Researcher: How does a binder grip a helical surface where small nonpolar patches lie among glutamines and charged side chains? That is the problem on damage-inducible protein DinB from an unclassified Flavihumibacter.

The target sequence is: MKQLLQDYATYHHWANQLLGQKIAEQDSALWTREIPVSFPSLHKTLTHIWDADRAWWNRLKKEPDTGPFPAFEGDIAEALGQLLVQNEQLIKWIADQEESQLNATLKYVNWKGIPFEQPIAHVLLHIFSHGSYHRGQLVNMLRALGVENIPQTDFIVWARMK

The starting 94-residue minibinder is: MKEKYEELMERAKNAKTVEEREAVMLDVLSFGREIVEKIRKIDSKEEAKELHDYFADLSIEVAEKVKNNKKLRQIFAREYVKILFQIPELEAQL

A model of the two together, with the target as the first chain:
């Protein structure tokens, strides 16, 4: 189990970096361009991935700032830098845990004050699957905006290169 | 480069004042730029990965040390990605 979670955390970082880099290299006007679909822009979707990741990261670290976070108004490179270095921190954190710690329950309170309990392994799988869900939205937005050469971020693509 | 990595890691772990944290942050970023230039010149995927890992490990320490200082955190995040985005592309050519 631990090795699979380490692999997926490494994949999660890699996939965020590939799509994040593709987005960051676009003209900055494209980052905030609104698309009349369920998620309105590249900037908002990417910063949502970061918001969700850091909320869960702070819960895993037992730190108090678990959101909700104010809408991020800064440069997309700043959000990416914080997301990507935090993904590296998560990879290291998983490597430092024993199997029994990854199977243990995380108790937390959401931003509405409602208590929950989840296995840490399920929290990690949620972080990874949430990222994959929104990266799919980012790919669709990039295509709708006419961006070429969008990188493939399928897990198996990463796994073949490993 | 291993000696410089070890010196920077020790400084990063021991940095306490804002000045110490800013100084080591800037030196880690400078080292990351040196790593990029080194990777351009080598033909070993294994050596490139080792250098990449040096930058990643230092970046983890720096990010922790600057996380509560908004100015330093913003500077580090922006400069970190400029360096990071060059490394996988160079590694893929090896």
């Amino acid at each position: 189990m631990k090795q699979l979670l380490q692999d997926y955390a490494t994949y999660h970082h890699w996939a965020n970096q590939l799509l994040g880099q593709k987005i960051a290299e676009q003209d900055s006007a494209l980052w905030t361009r609104e698309i009349p679909v369920s998620f309105p822009s590249l900037h908002k979707t990417l910063t949502h991935i970061w918001d969700a990741d850091r909320a869960w990261w702070n819960r895993l670290k037992k730190e108090p700032d678990t959101g909700p976070f104010p809408a991020f108004e800064g440069d997309i490179a700043e959000a990416l830098g914080q997301l990507l270095v935090q993904n590296e921190q998560l990879i290291k954190w998983i490597a430092d845990q024993e199997e029994s710690q990854l199977n243990a329950t995380l108790k937390y309170v959401n931003w509405k004050g409602i208590p929950f309990e989840q296995p840490i392994a399920h929290v990690l799988l949620h972080i990874f699957s949430h990222g994959s869900y929104h990266r799919g939205q980012l790919v669709n937005m990039l295509r709708a905006l006419g961006v070429e050469n969008i990188p493939q971020t399928d897990f198996i693509v990463w796994a073949r290169m490993k | 480069m291993k000696e410089k990595y070890e010196e920077l890691m020790e400084r990063a772990k021991n940095a306490k004042t804002v000045e110490e944290r800013e100084a080591v942050m800037l030196d880690v970023l400078s080292f990351g730029r040196e790593i990029v230039e080194k990777i351009r010149k080598i033909d070993s995927k294994e050596e490139a990965k080792e250098l990449h890992d040096y930058f990643a490990d230092l970046s983890i320490e720096v990010a922790e040390k600057v996380k509560n200082n908004k100015k330093l955190r913003q500077i580090f995040a922006r400069e970190y990605v400029k360096i990071l985005f060059q490394i996988p592309e160079l590694e893929a050519q090896l």

Modeller: It has to cover the nonpolar patches while finding partners for polar groups that lose their water. Here the binder approaches with its third and fourth helices. All structures and binding changes we discuss are computed, not measured. Each round's replacements go into the parent sequence, the best binder so far.

Researcher: What happens to binding with glutamine 74 to arginine and tyrosine 80 to serine?

Modeller: Predicted binding gets much weaker. In the parent's fourth helix, Gln74 hydrogen-bonds to target Glu78, and Tyr80 covers target Gly81, Leu84 and Val85. Serine could hardly fill the ring's place, but the variant cannot be positioned reliably, and either replacement could be responsible.

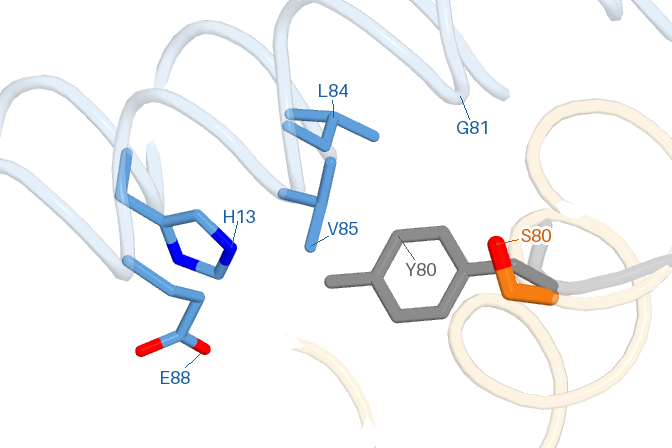
Tyrosine 80 to serine, overlaid on the parent's pose near target Gly81, Leu84 and Val85, with the old side chain gray, the new orange and target residues blue. The close-ups each come from a single predicted structure, whose polar contacts are dashed; the text follows the consensus of the predictions, so the two can differ.

Researcher: What do leucine 84 to tyrosine and phenylalanine 85 to methionine mean for target engagement?

Modeller: Much weaker engagement is predicted. Binder Tyr84 hydrogen-bonds to target His13 and Glu88, but both positions lose their packing against target Leu84, and two salt bridges disappear elsewhere. The new bonds apparently cannot compensate.

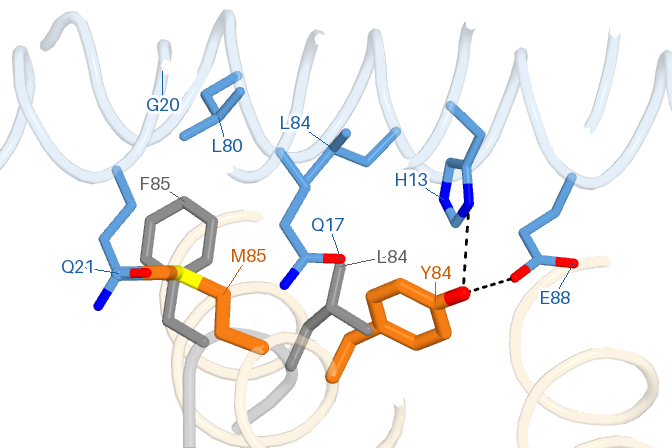
Leucine 84 to tyrosine and phenylalanine 85 to methionine, near target His13, Gln17, Gln21 and Leu84.

Researcher: Would proline 88 to arginine strengthen the grip?

Modeller: Yes, modelled binding strengthens, and this becomes the parent sequence. Binder Pro88 only grazes target Gln17, whereas arginine lies against it and forms a hydrogen bond. Binder Tyr80 also gains a bond to target Glu88. Arginine's reach and donor groups probably suit the glutamine amide.

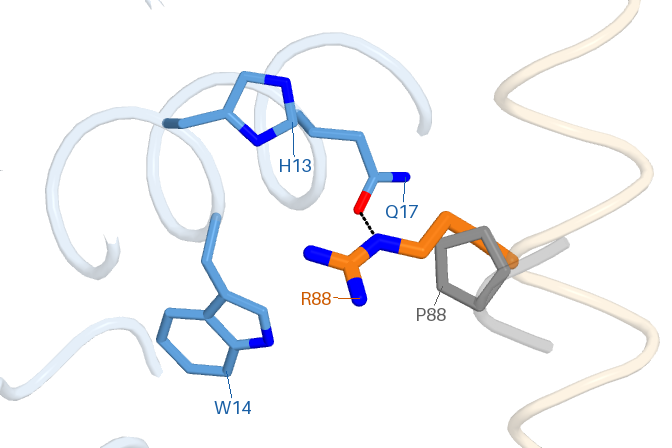
Proline 88 to arginine, near target His13, Trp14 and Gln17.

Researcher: How do alanine 56 to leucine and valine 81 to tryptophan affect complex formation?

Modeller: It is predicted to be strongly disfavoured. Leu56, on the binder's third helix, meets target Glu88 and Lys92, and Trp81 extends beyond valine's footprint to target Gln21 and Ala24. However, binder Ile60 and Ala63 lose packing, so the added bulk may displace the third helix.

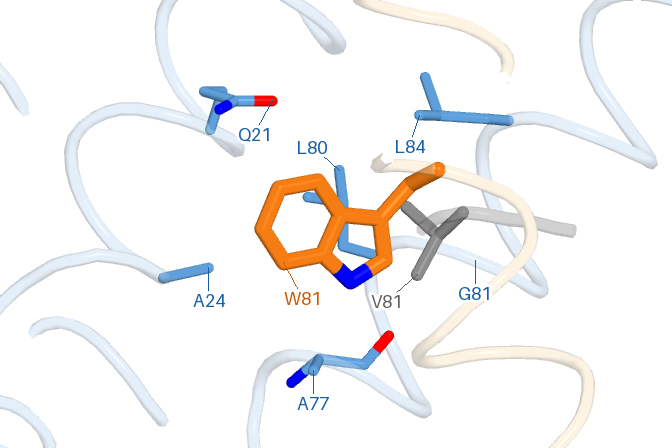
Valine 81 to tryptophan, near target Gln21, Ala24, Ala77 and Leu80.

Researcher: With lysine 67 to threonine and glutamine 74 to phenylalanine, how does binding compare with the parent's?

Modeller: It is predicted to be worse. Binder position 67 loses its salt bridge to target Glu63. Phe74 rests against target Asp75 and Glu78 but cannot make glutamine's hydrogen bond. Removing polar partners from these acids plausibly explains the decline.

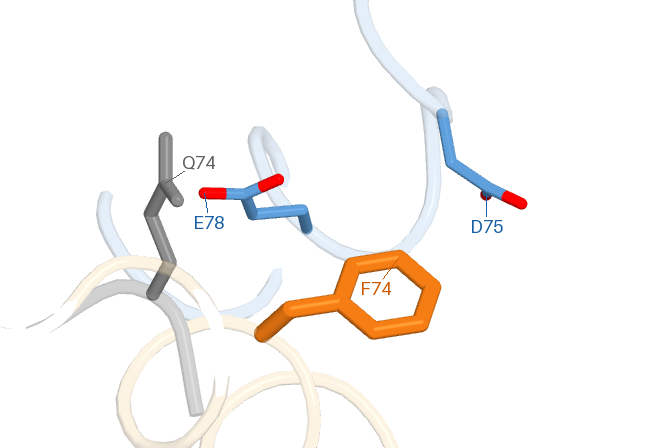
Glutamine 74 to phenylalanine, near target Asp75 and Glu78.

Researcher: Describe the change in predicted affinity from arginine 88 to glutamate.

Modeller: Predicted affinity falls. The binder's new glutamate still touches target Gln17, but the hydrogen bond is gone. Together with the proline comparison, this suggests that arginine's donor groups or positive charge matter beyond contact alone.

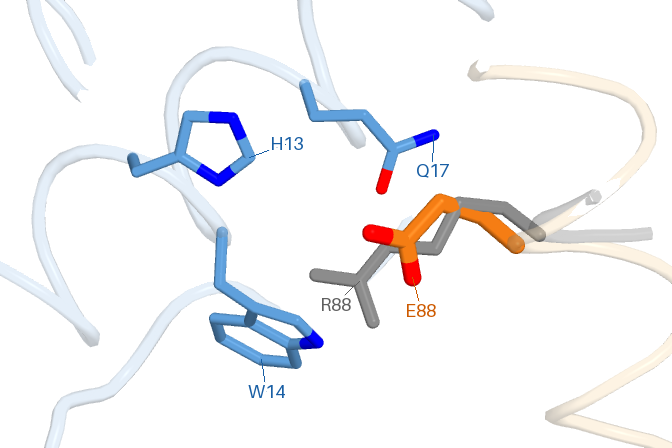
Arginine 88 to glutamate, near target His13, Trp14 and Gln17.

Researcher: What happens if we go with glutamate 64 to glutamine and phenylalanine 76 to isoleucine?

Modeller: Computed binding gets much weaker, and no dependable arrangement of the complex emerges. In the parent, Glu64 sits near the like-charged target Glu63, and Phe76 only brushes target Val85. Those contacts do not explain the loss.

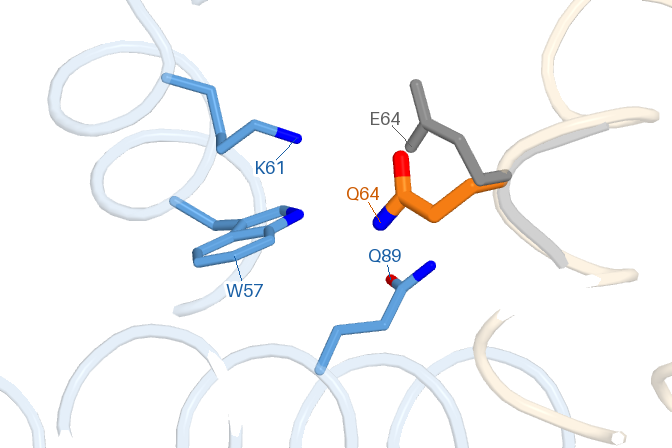
Glutamate 64 to glutamine, overlaid on the parent's pose near target Trp57, Lys61 and Gln89.

Researcher: Predict the consequence of isoleucine 60 to tyrosine for engagement.

Modeller: Much weaker engagement is expected. Binder Ile60 nestles against target Glu88, Gln89 and Lys92. Tyrosine instead contacts target Val85 and Gln89 and hydrogen-bonds to Lys61, while binder Ala77 leaves target Gly81. Despite new polar contacts elsewhere, the ring seems too large to preserve the fit.

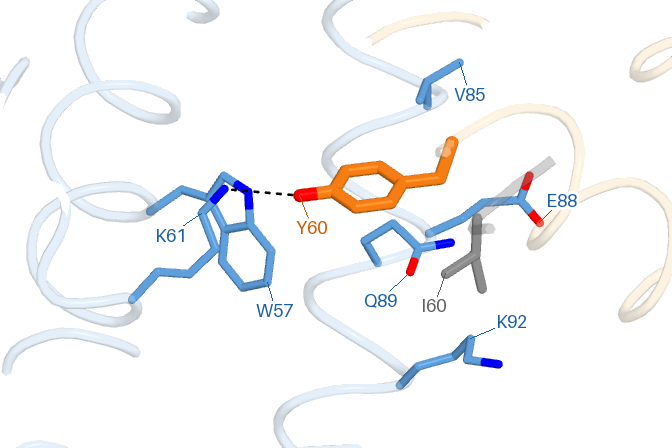
Isoleucine 60 to tyrosine, near target Lys61, Val85, Glu88, Gln89 and Lys92.

Researcher: Would glutamine 74 to serine with phenylalanine 85 to asparagine tighten the grip?

Modeller: Yes, predicted binding strengthens, and both replacements enter the parent sequence. Binder Ser74 keeps the hydrogen bond to target Glu78. Where Phe85 simply leans on target Gln17 and Gln21, Asn85 hydrogen-bonds to both. Pairing amides is a plausible benefit, though this round cannot separate the two replacements.

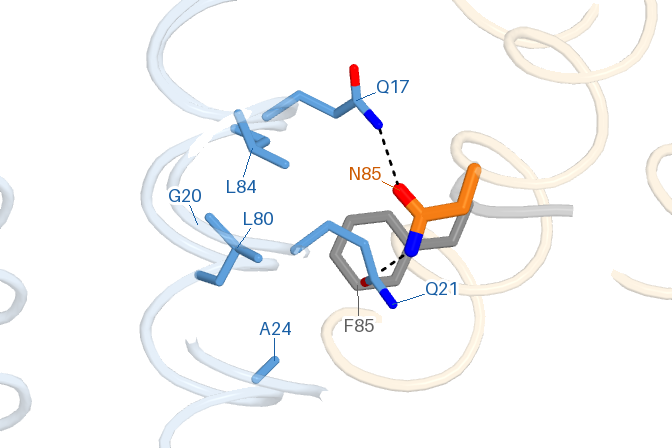
Phenylalanine 85 to asparagine, near target Gln17 and Gln21.

Researcher: What do alanine 56 to asparagine and glutamate 64 to aspartate do to complex formation?

Modeller: It is predicted to be disfavoured. Binder Asn56 gains a hydrogen bond to target Glu88, but binder Tyr80 loses its bonds to that residue and target His13. Position 64 only skims target Gln89 either way. Asparagine may be competing with tyrosine for a partner.

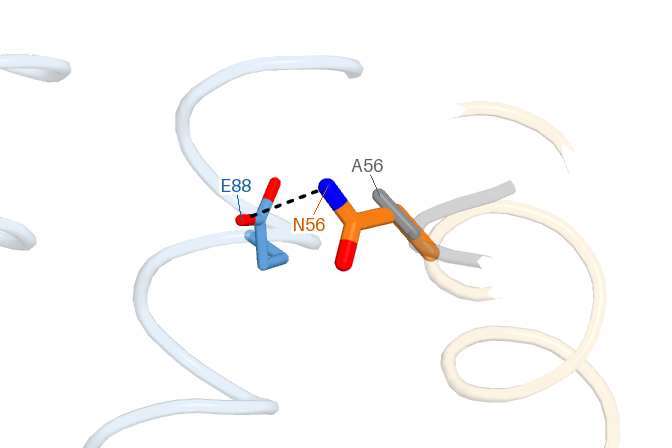
Alanine 56 to asparagine, near target Glu88.

Researcher: Is a variant with serine 74 to proline and arginine 78 to tyrosine better or worse than the parent?

Modeller: Far worse, by prediction. Binder Pro74 loses the hydrogen bond to target Glu78. Tyr78 hydrogen-bonds to target Asp75 but gives up arginine's salt bridges to both acids. This patch probably prefers a positive partner, and proline may also disturb the helix.

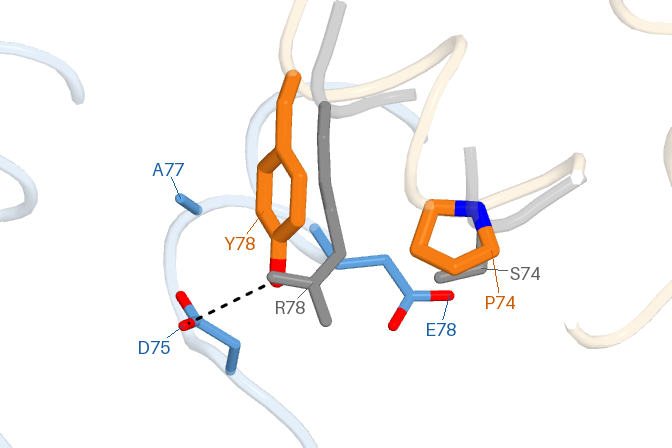
Serine 74 to proline and arginine 78 to tyrosine, near target Asp75, Ala77 and Glu78.

Researcher: How does affinity respond to alanine 56 to asparagine with isoleucine 60 to asparagine?

Modeller: Predicted affinity falls steeply. Binder Asn56 again bonds to target Glu88 as binder Tyr80 loses its hydrogen bonds. Asn60 stays on target Gln89 but loses isoleucine's packing against Glu88 and Lys92, which may add to the cost.

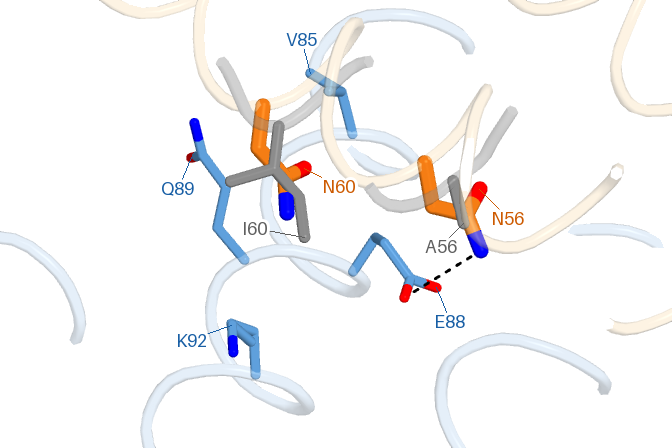
Alanine 56 and isoleucine 60 each to asparagine, near target Glu88, Gln89 and Lys92.

Researcher: What happens to binding with histidine 52 to arginine and alanine 77 to leucine?

Modeller: Predicted binding improves, and both join the parent sequence. Binder His52 has no stable partner, whereas Arg52 forms a salt bridge with target Glu88. Leu77 touches the same target residues as alanine, Glu78, Gly81 and Gln82, perhaps filling the space over the glycine more fully. Binder Asp57 and Arg73 also gain salt bridges, so the benefit has several possible sources.

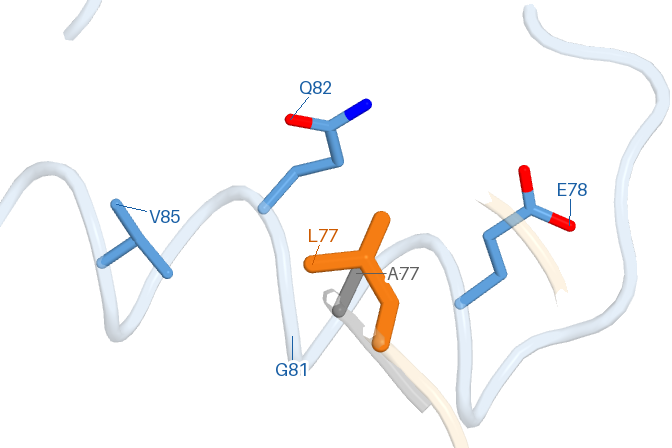
Alanine 77 to leucine, near target Glu78, Gly81 and Gln82.

Researcher: Predict how arginine 73 to tyrosine and leucine 84 to phenylalanine affect engagement.

Modeller: Expected engagement is much weaker. Binder position 73 trades its salt bridge with target Glu78 for contact with Gln82. Phe84 keeps the backbone hydrogen bond to target Gln17 but rests on His13 instead of the target's Leu84. As with tyrosine here, a ring seems poorly shaped for that nonpolar contact.

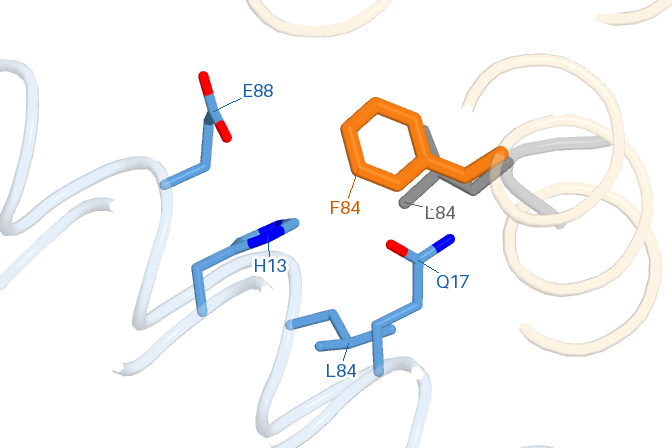
Leucine 84 to phenylalanine, near target His13, Gln17 and Leu84.

Researcher: Would arginine 73 to histidine strengthen the grip?

Modeller: No, modelled binding stays roughly level, and the parent keeps arginine. Binder His73 also trades target Glu78 for Gln82, while binder Arg78 switches its salt bridge from target Asp75 to Glu78. The bridge from position 73 thus looks dispensable, which casts suspicion on Phe84 in the previous round without proving it responsible.

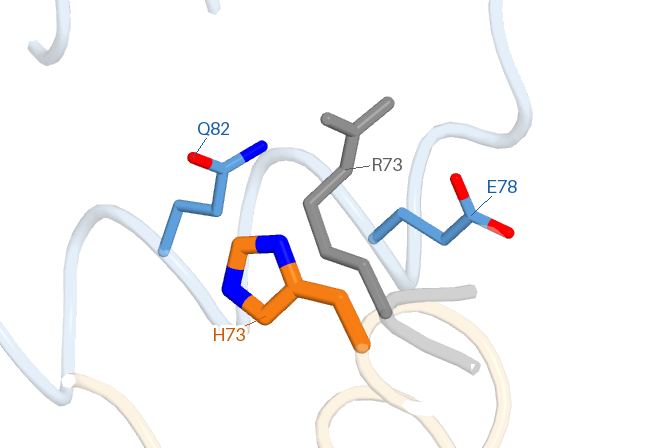
Arginine 73 to histidine, near target Glu78 and Gln82.

Researcher: What is the effect of leucine 77 to proline on complex formation?

Modeller: It is predicted to be disfavoured. Binder Pro77 keeps target Gly81 and Gln82 but loses Glu78, and binder Tyr80 slips off Gly81. The salt bridges from binder Asp57 and Arg73 also go. Lacking a backbone amide hydrogen, proline may distort the fourth helix.

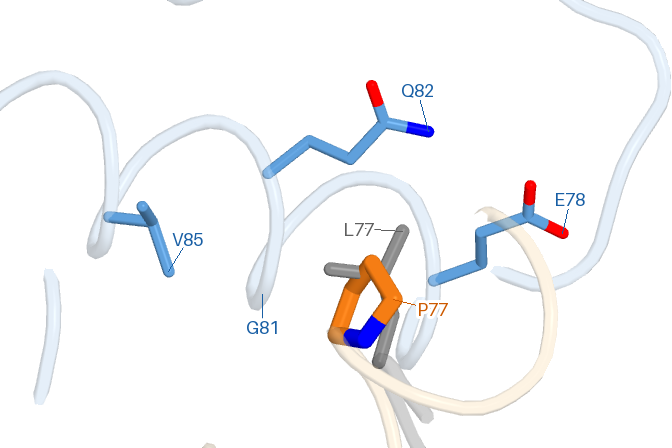
Leucine 77 to proline, near target Glu78, Gly81 and Gln82.

Researcher: Describe the change in predicted affinity from leucine 77 to glutamate.

Modeller: Predicted affinity drops sharply. Binder Glu77 retains leucine's neighbours and adds a hydrogen bond to target Gln82, but places a negative charge beside target Glu78. Binder Tyr80 again loses target Gly81. Repulsion probably outweighs the new bond.

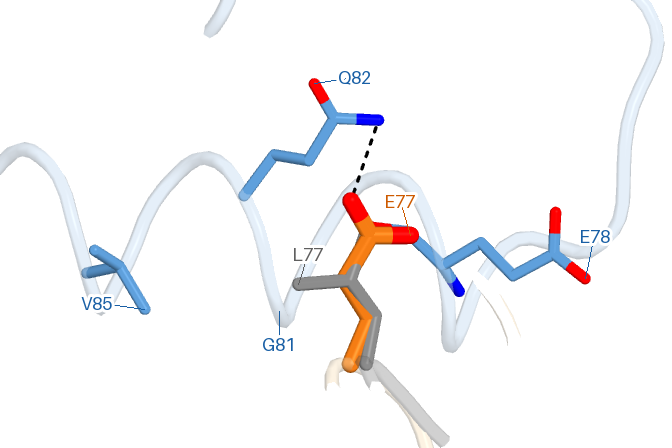
Leucine 77 to glutamate, near target Glu78, Gly81 and Gln82.

Researcher: Which design comes out best overall?

Modeller: The one carrying Arg52, Ser74, Leu77, Asn85 and Arg88. It is predicted to bind far better than the start, with a confidently modelled interface.

Its sequence is: MKEKYEELMERAKNAKTVEEREAVMLDVLSFGREIVEKIRKIDSKEEAKELRDYFADLSIEVAEKVKNNKKLRSIFLREYVKILNQIRELEAQL

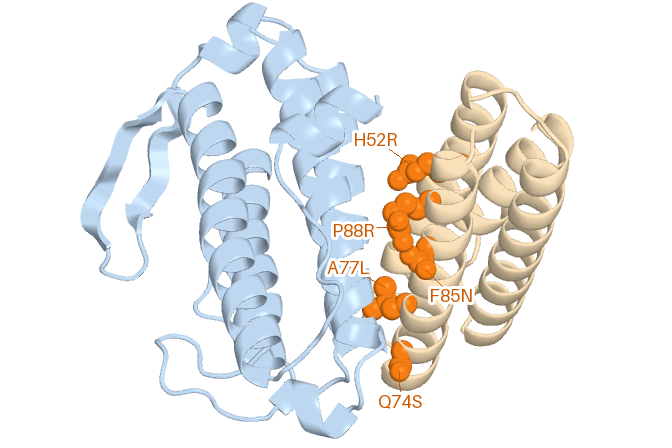
The final complex, with the target pale blue, the binder pale orange and side chains that differ from the start as orange spheres.

Researcher: What does this target want from a binder?

Modeller: The predictions favour a closely fitted, largely nonpolar centre. Binder Leu77, Tyr80, Val81 and Leu84, with Ala63, cover the patch formed by target Leu80, Gly81, Leu84 and Val85, while binder Ile60 lies against target Glu88 and Gln89.

Around that centre, they favour complementary charges and hydrogen-bond donors. Binder Arg52 pairs with target Glu88, binder Asp57 with target Lys92, and binder Ser74 and Arg78 with target Glu78 and Asp75. Binder position 73 accepts arginine or histidine. Near target Gln17 and Gln21, the preferred design has polar Asn85 and Arg88, although their earlier hydrogen bonds appear only as packing in the final model.

The predictions argue against an acid or proline at binder position 77, glutamate at 88 and tyrosine at 60. Less certainly, because the replacements come in pairs, they discourage rings at 81 and 84, larger residues at 56, and giving up Tyr80 or Arg78. A new contact is a poor guide by itself, since many variants that gain one lose others and are predicted to bind less well.